Student: What surface does the binder cover on this Knr4/Smi1-like domain-containing protein from Flavobacteriaceae?

The target is MKKITLELQEKKVTLNEINSFEKEYGFKLINSYKSFLTENNGGVPIENIFWDGNIASGVSVFFPLKYGKNSLENTISYLHREDALPKTYFPFASTGGASIYAFSMKKENFGEVYIFNFDGSEPFKITNSFEEFIESLEIDE

The starting minibinder is SEEEKREIIEKYLKIVEEALEELGDKVSPEKRALVEAFKNSKEKDLDKKIKMVKYLAFLILFLN

Folding the sequences together gives this model.
Amino acid sequence: MKKITLELQEKKVTLNEINSFEKEYGFKLINSYKSFLTENNGGVPIENIFWDGNIASGVSVFFPLKYGKNSLENTISYLHREDALPKTYFPFASTGGASIYAFSMKKENFGEVYIFNFDGSEPFKITNSFEEFIESLEIDE
Amino acid sequence: SEEEKREIIEKYLKIVEEALEELGDKVSPEKRALVEAFKNSKEKDLDKKIKMVKYLAFLILFLN
């Protein structure tokens, strides 16, 4: 998985803190995403455009664990409690606009990345894995 | 009921509008445009509108 650069990161978190979060919230996270979190706790990617040859979409911020107003805990609690996002989907980043990126936590499509839209359009899958999502991030020129 | 759903929509839109007033210039023009697009939306499915406005509240309160 390529390295991307996140600015404005929150305080670093440990694997133990990630494991505690999984236990408390009942998620089993993708291993590559857990590694990403230990290296980058939230922030604004320099490589801020997802592009796969067909779909272009912005990536404004990755949600940090534990710290920040937009922490994973606050984001998940709000979006699931308000029924804005299905509880079988884990939100990990924002477009900064009308959409968010989420992992499927369902057995049949575990770890596949979806865009969930809040402008009336339906959600759709964009990559088969978090690794593919990261590989598709580019600098906006 | 439809009336209860419309009340939810109005409640959340008020939350969004009050947050916009309080935050002022800290809210980007792009986010303000999304709120205006919602207000002018022709979407008739009240369940979709509820998700849209609840997301706008998230966007303004948590991602700003």
């Amino acid at each position: 998985m390529k390295k991307i650069t996140l600015e404005l990161q929150e305080k670093k978190v440990t694997l133990n803190e990630i494991n505690s979060f999984e236990k408390e919230y009942g998620f089993k996270l993708i291993n590559s995403y857990k590694s990403f979190l230990t290296e980058n706790n939230g922030g604004v990617p320099i490589e801020n455009i997802f592009w796969d040859g067909n779909i272009a979409s912005g990536v404004s911020v990755f949600f940090p664990l534990k710290y920040g107003k937009n922490s994973l805990e606050n984001t998940i609690s709000y979006l699931h409690r308000e029924d804005a996002l299905p509880k079988t989907y884990f939100p990990f980043a924002s477009t900064g606009g009308a959409s968010i990126y989420a992992f499927s936590m369902k057995k049949e499509n575990f770890g596949e990345v979806y865009i969930f839209n809040f402008d009336g359009s339906e959600p759709f899958k964009i990559t088969n894995s978090f690794e593919e999502f990261i590989e598709s991030l580019e600098i906006d020129e | 009921s439809e009336e209860e759903k419309r009340e939810i929509i109005e409640k959340y839109l008020k939350i969004v509008e009050e947050a916009l007033e309080e935050l002022g210039d800290k809210v980007s023009p792009e986010k303000r445009a999304l709120v205006e697009a919602f207000k002018n939306s022709k979407e008739k499915d009240l369940d979709k509108k509820i998700k849209m406005v609840k997301y706008l509240a998230f966007l303004i309160l948590f991602l700003n």

Tutor: It covers the target helix bearing Tyr78 and Glu82, nearby strands, and loops around Phe63, Gly97 and Phe118. Every structure and effect here comes from computer prediction, not measurement.

Student: What comes of substituting Leu34Asn/Glu43Arg in the binder?

Tutor: The candidate badly underperforms in silico. Leu34, in helix 2, rests on target Gly97, while loop residue Glu43 only grazes target Gly120. After the change, no reliable binding arrangement emerges, so neither substitution can be singled out.

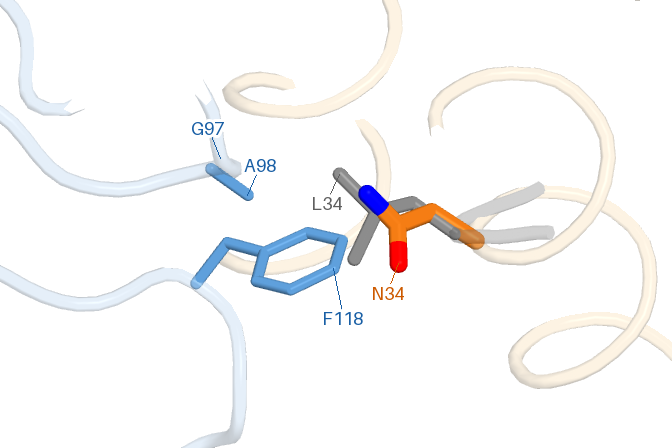
Leu34Asn near target Gly97, Ala98 and Phe118, with the old side chain gray, the new one orange and target residues blue. Throughout, dashed lines are the polar contacts of just the one model drawn; the text counts only contacts that most of the models share.

Student: And Tyr55Phe, in helix 3?

Tutor: Predicted binding is essentially unchanged. Tyr55 hydrogen-bonds to the backbone of target Gly97 and Ser99. Phenylalanine gives up those bonds, keeps the contacts with target Ala98 and Phe118, and adds Ile100. The hydroxyl seems dispensable, and the starting design remains the parent sequence.

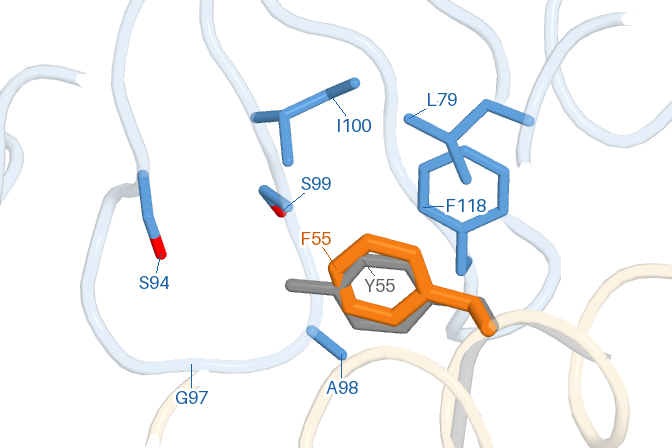
Tyr55Phe with target Gly97, Ala98, Ser99, Ile100 and Phe118.

Student: What about Leu63Ala?

Tutor: It is computed to be highly unfavorable. Leu63, just past helix 3, lies against target Phe63 and Asn70, and with alanine the binder has no dependable placement. A methyl group is probably too short to fill that space.

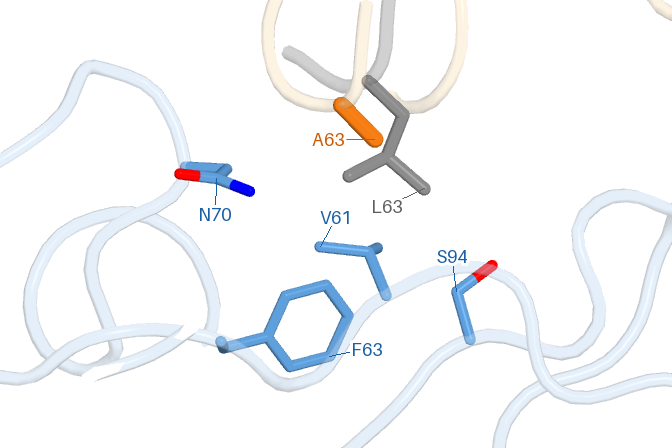
Leu63Ala beside target Val61, Phe63, Asn70 and Ser94.

Student: How does Tyr12Phe/Tyr55Leu fare?

Tutor: The modelled interface improves, making this the parent sequence. In helix 1, Phe12 leans on target Glu82 where tyrosine made a hydrogen bond. Leu55 loses the backbone bonds and meets target Ala84 and Phe118. Binder Leu56, Phe58 and Leu59 gain contacts with target Phe118, Ile100 and Ala98, respectively, although binder Lys48 loses its bonds to target Gly120 and Glu122. Closer nonpolar packing may explain the gain, but the substitutions share the credit.

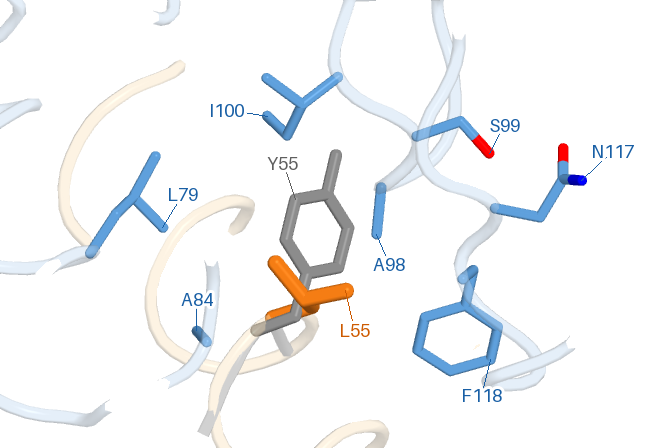
Tyr55Leu among target Ala84, Ala98, Ile100 and Phe118.

Student: From there, what does Phe12Asn/Leu56Ala do?

Tutor: Predicted binding is weaker. Asn12 has no lasting hold on the target, whereas phenylalanine touched its Glu82. Ala56, in helix 3, still reaches target Phe118, but presumably covers less of the ring than leucine does. The parent sequence stays.

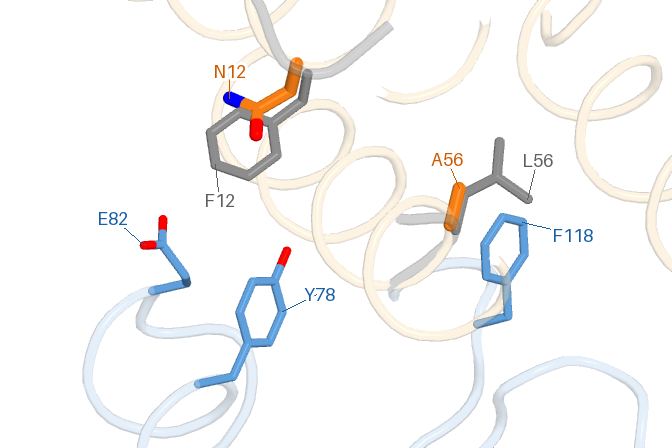
Phe12Asn/Leu56Ala with target Tyr78, Glu82 and Phe118.

Student: And Lys48His/Phe58Trp?

Tutor: The modelled interface deteriorates sharply, leaving no trustworthy arrangement. In the parent sequence, Lys48 of helix 3 merely brushes target Asp119 and Gly120, but Phe58 nestles among target Phe63, Thr75, Tyr78, Leu79 and Ile100. Tryptophan may fit that largely nonpolar pocket less well, though histidine could contribute to the loss.

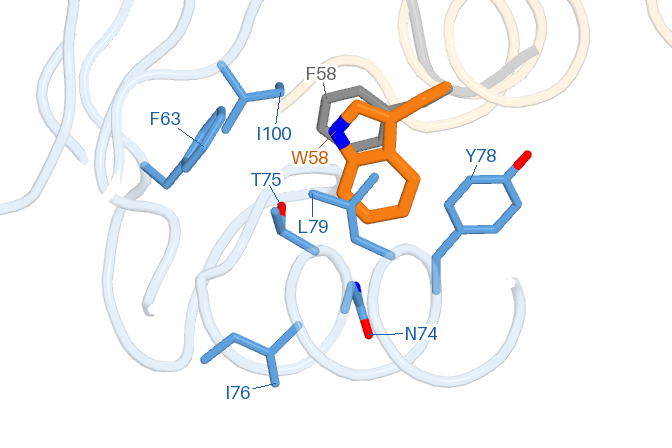
Phe58Trp laid onto the parent sequence's pose, with target Phe63, Thr75, Tyr78, Leu79 and Ile100.

Student: What happens with Leu59Ala?

Tutor: It outperforms in silico and becomes the parent sequence. This helix 3 position touches target Ala98 with either side chain. With alanine, binder Glu30 also settles against target Gly96 and Gly97, hydrogen-bonding to the Gly97 backbone. I infer that less bulk lets helix 2 approach this loop, whose glycines leave its backbone accessible.

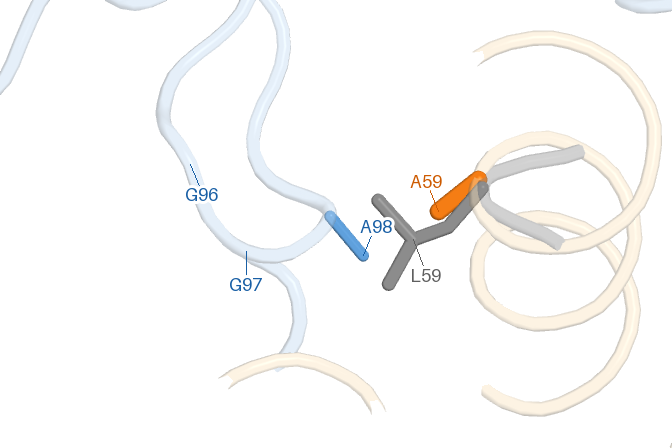
Leu59Ala next to target Gly96, Gly97 and Ala98.

Student: How about Glu30His/Leu34Met/Lys48His?

Tutor: Predicted binding is much weaker, so none is kept. His30 loses the bond to target Gly97 and scarcely reaches the glycines. Met34 keeps target Gly97 and Phe118 but loses Ala98. His48 gains a hydrogen bond to the target Gly120 backbone, yet binder Lys31 lets go of target Gly96, and binder Leu63 of target Phe63. A looser hold on the glycine loop is one plausible cause.

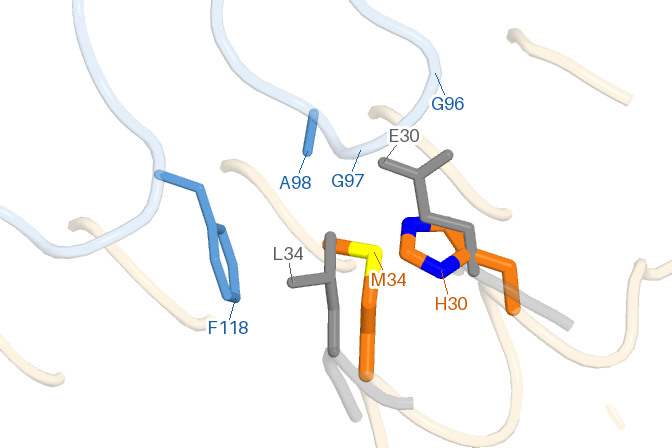
Glu30His/Leu34Met with target Gly96, Gly97, Ala98 and Phe118.

Student: And Phe12Asn/Ala57Ile?

Tutor: The candidate roughly ties in silico, and the parent sequence stands. Asn12 drops phenylalanine's faint contacts with target Tyr78 and Glu82, while Ile57, in helix 3, presses on the Tyr78 ring that alanine only skimmed. Binder Met52 loses target Asp119, and binder Lys54 loses its bond to the target Glu82 backbone. These shifts may cancel, or each may matter little.

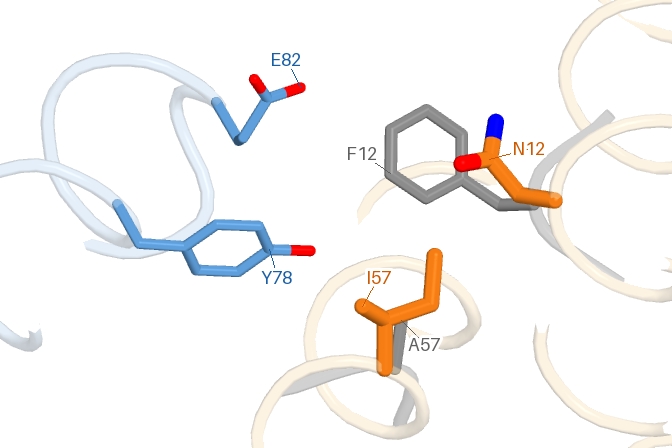
Phe12Asn/Ala57Ile beside target Tyr78 and Glu82.

Student: What does Leu63Phe give?

Tutor: The modelled interface deteriorates greatly. The new ring keeps leucine's contact with target Phe63 and adds Asn70 and Ser94, while binder Phe62 also gains target Asn70. The added contacts don't explain the loss. Since alanine also does poorly here, leucine's size and branched shape may be what suits the site.

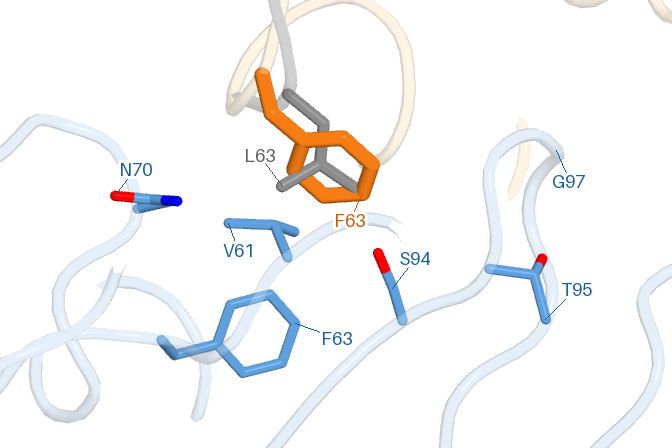
Leu63Phe with target Phe63, Asn70 and Ser94.

Student: What about Leu34Glu/Ala37Val/Phe62Tyr?

Tutor: The combination is computed to be favorable, and all three enter the parent sequence. Glu34 retains leucine's contacts with target Gly97 and Phe118 and hydrogen-bonds to the Ala98 backbone. Val37, in helix 2, reaches target Phe118, where alanine had no stable contact. Tyr62, in helix 3, keeps phenylalanine's target partners, Lys69, Asn74 and Tyr78, and binder Lys31 gains contact with target Gly97. Helix 2 seems better seated, but no substitution is isolated.

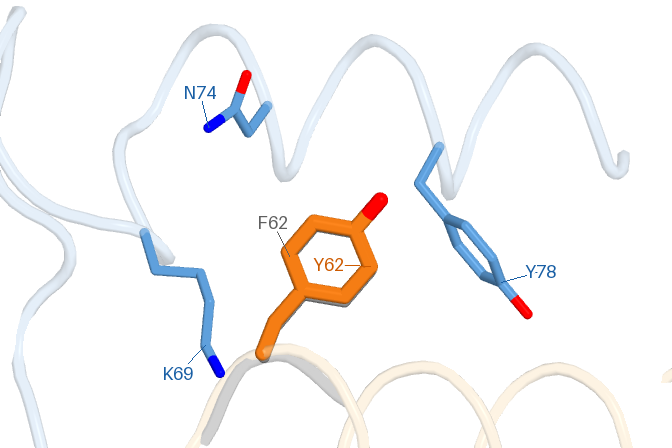
Phe62Tyr against target Lys69, Asn74 and Tyr78.

Student: How does Phe12Trp/Tyr62Gln compare?

Tutor: It underperforms in silico. Trp12 sits more fully on target Tyr78 and Glu82 than phenylalanine does. Gln62, however, abandons target Asn74 and Tyr78 and only brushes Lys69 and Asn70. Binder Met52 and Leu56 also leave target Phe118. Losing the broad ring at 62 may outweigh any gain at 12.

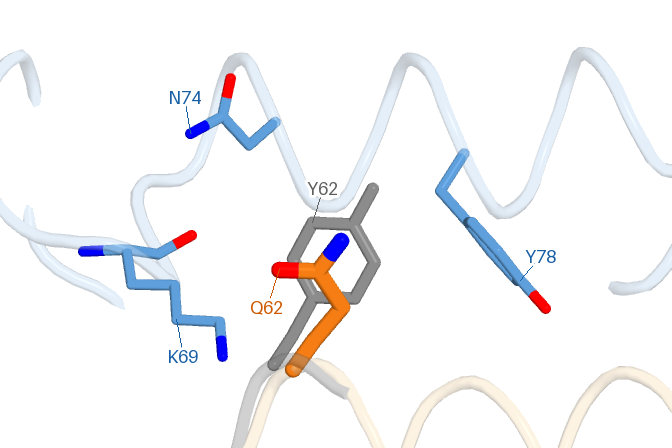
Tyr62Gln near target Lys69, Asn74 and Tyr78.

Student: And Leu55Glu/Tyr62Trp?

Tutor: Predicted binding is far weaker, and the binder sits differently. Glu55 loses leucine's contact with target Ala84 and hardly reaches Ala98. Trp62 leaves tyrosine's partners for target Phe63, Asn70, Thr75 and Leu79, hydrogen-bonding to Thr75. It thus occupies much of the pocket that holds binder Phe58 in the parent sequence. Either that larger ring or a charge in nonpolar surroundings at 55 could drive the shift.

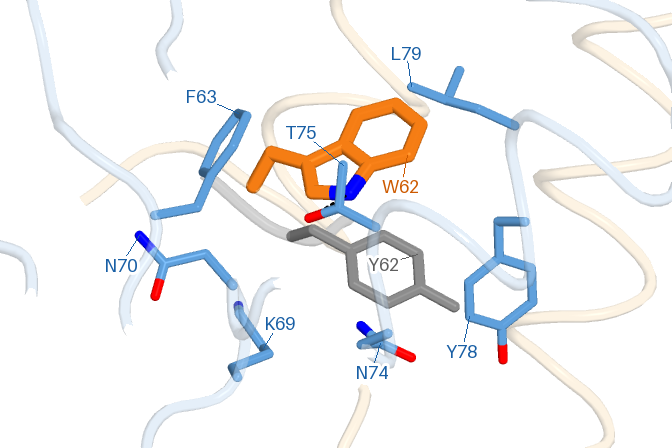
Tyr62Trp with target Phe63, Asn70, Thr75, Tyr78 and Leu79.

Student: What is the effect of Phe12Lys/Phe58Trp?

Tutor: It is computed to be unfavorable. Lys12, like phenylalanine, only skirts target Tyr78 and Glu82. Trp58 keeps the pocket contacts and adds target Ala98, and binder Ser28 gains a bond to the target Gly96 backbone. The contacts offer no clear cause. Both candidates with Trp58 fall behind, which hints at poor fit, but each carries another substitution.

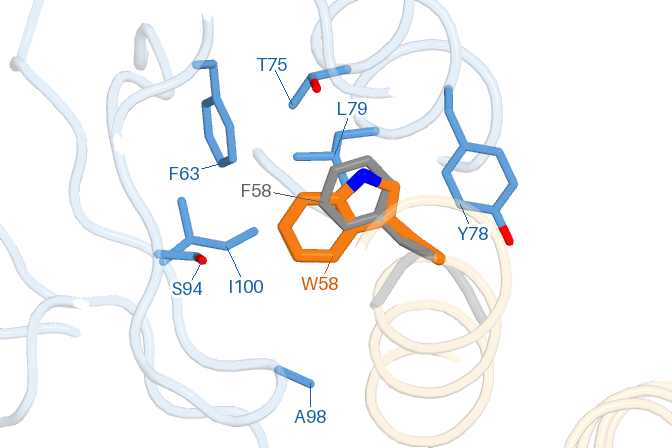
Phe58Trp among target Phe63, Thr75, Tyr78, Leu79, Ala98 and Ile100.

Student: How about Glu30Gln/Lys48Gln/Lys54Arg?

Tutor: The modelled interface deteriorates. Gln30 stays on the target glycines but loses the Gly97 hydrogen bond, while Gln48 gains one to the target Gly120 backbone. In helix 3, Lys54 forms a salt bridge with target Glu82. Arginine instead lies against target Tyr78, Arg81 and Ala84, bonding to the backbone of the first two. Binder Lys31, Met52 and Leu55 lose contacts too. Keeping the positive charge does not preserve the salt bridge, which may be part of the cost.

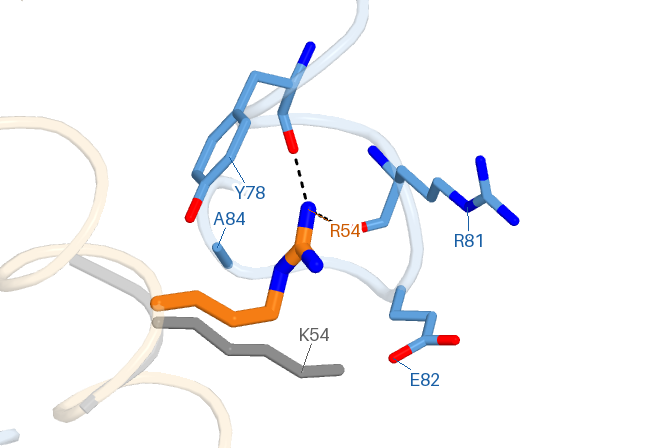
Lys54Arg with target Tyr78, Arg81, Glu82 and Ala84.

Student: And Lys54Ala/Leu56Phe/Phe58Met?

Tutor: This candidate underperforms severely in silico, with no credible bound arrangement. Ala54 cannot form a salt bridge with target Glu82, Phe56 puts a bulkier group where leucine met target Phe118, and Met58 replaces the pocket's ring with a flexible chain. Any of these could be responsible.

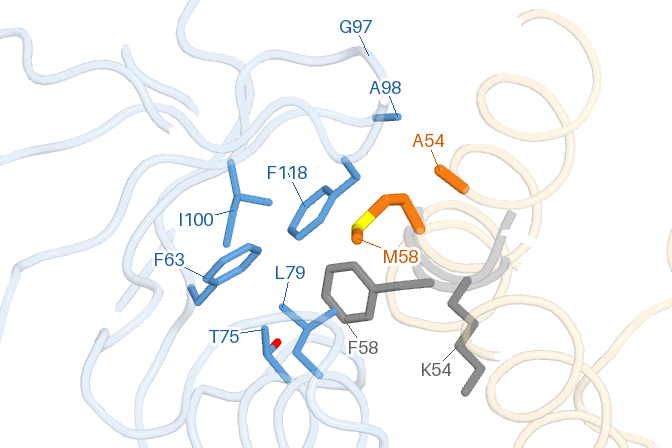
Lys54Ala/Phe58Met with target Phe63, Thr75, Leu79 and Ile100.

Student: What does Leu56Lys do?

Tutor: It is computed to be strongly unfavorable. Lysine leaves target Phe118, lies against Ala98 and hydrogen-bonds to the backbone of Ala98 and Asn117. Binder Glu34, Val37 and Met52 lose target Phe118 as well, despite new contacts from binder Ser28, Glu34 and Leu55. The added polar bonds apparently cannot make up for dismantling the cluster around that ring.

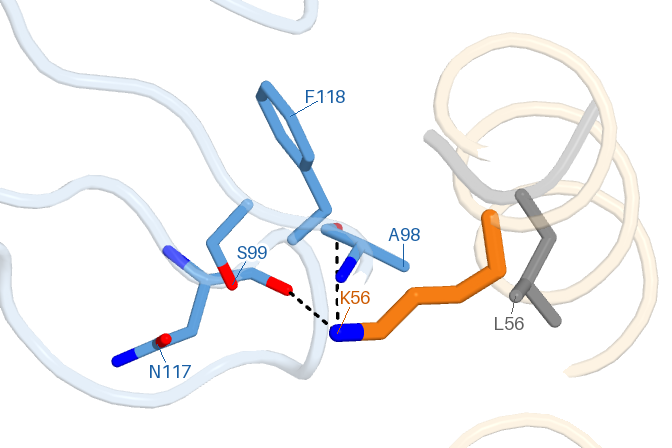
Leu56Lys beside target Ala98, Asn117 and Phe118.

Student: Which design comes out best overall?

Tutor: The one carrying Tyr12Phe/Leu34Glu/Ala37Val/Tyr55Leu/Leu59Ala/Phe62Tyr. Its predicted binding is much stronger than the starting design's, and its interface is modelled with confidence.

Its sequence is SEEEKREIIEKFLKIVEEALEELGDKVSPEKRAEVEVFKNSKEKDLDKKIKMVKLLAFAILYLN

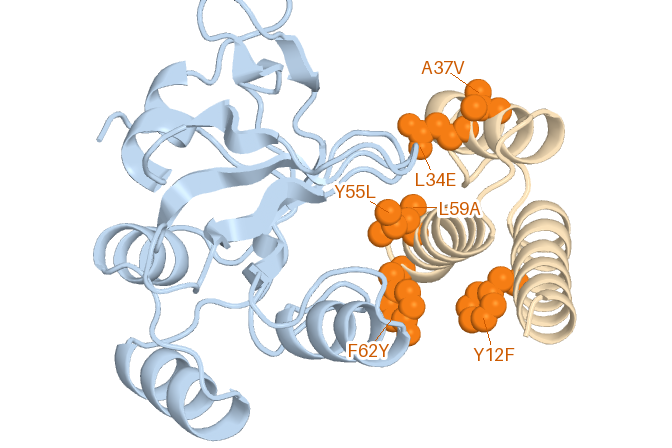
The whole final complex, with the target pale blue, the binder pale orange and side chains that differ from the start as orange spheres.

Student: So what does this target want from a binder?

Tutor: The predictions favor leucine at binder position 63 against target Phe63, leucine at 56 against target Phe118, and a small side chain at 59 beside target Ala98. Single substitutions support those choices.

Evidence from combined substitutions favors Phe58 in the nonpolar pocket, tyrosine or phenylalanine at 62 against target Tyr78, Lys54 paired with target Glu82, and an uncharged, hydrophobic residue such as leucine at 55. On helix 2, Glu30, Lys31 and Glu34 bond to the backbone of the target's glycine loop, while Val37 joins Met52 and Leu56 around target Phe118.

The predictions argue against a much smaller or larger residue at 63, lysine at 56 and, less certainly, glutamate at 55 or tryptophan at 58 or 62. Extra contacts are a poor guide when they disturb the packing already in place.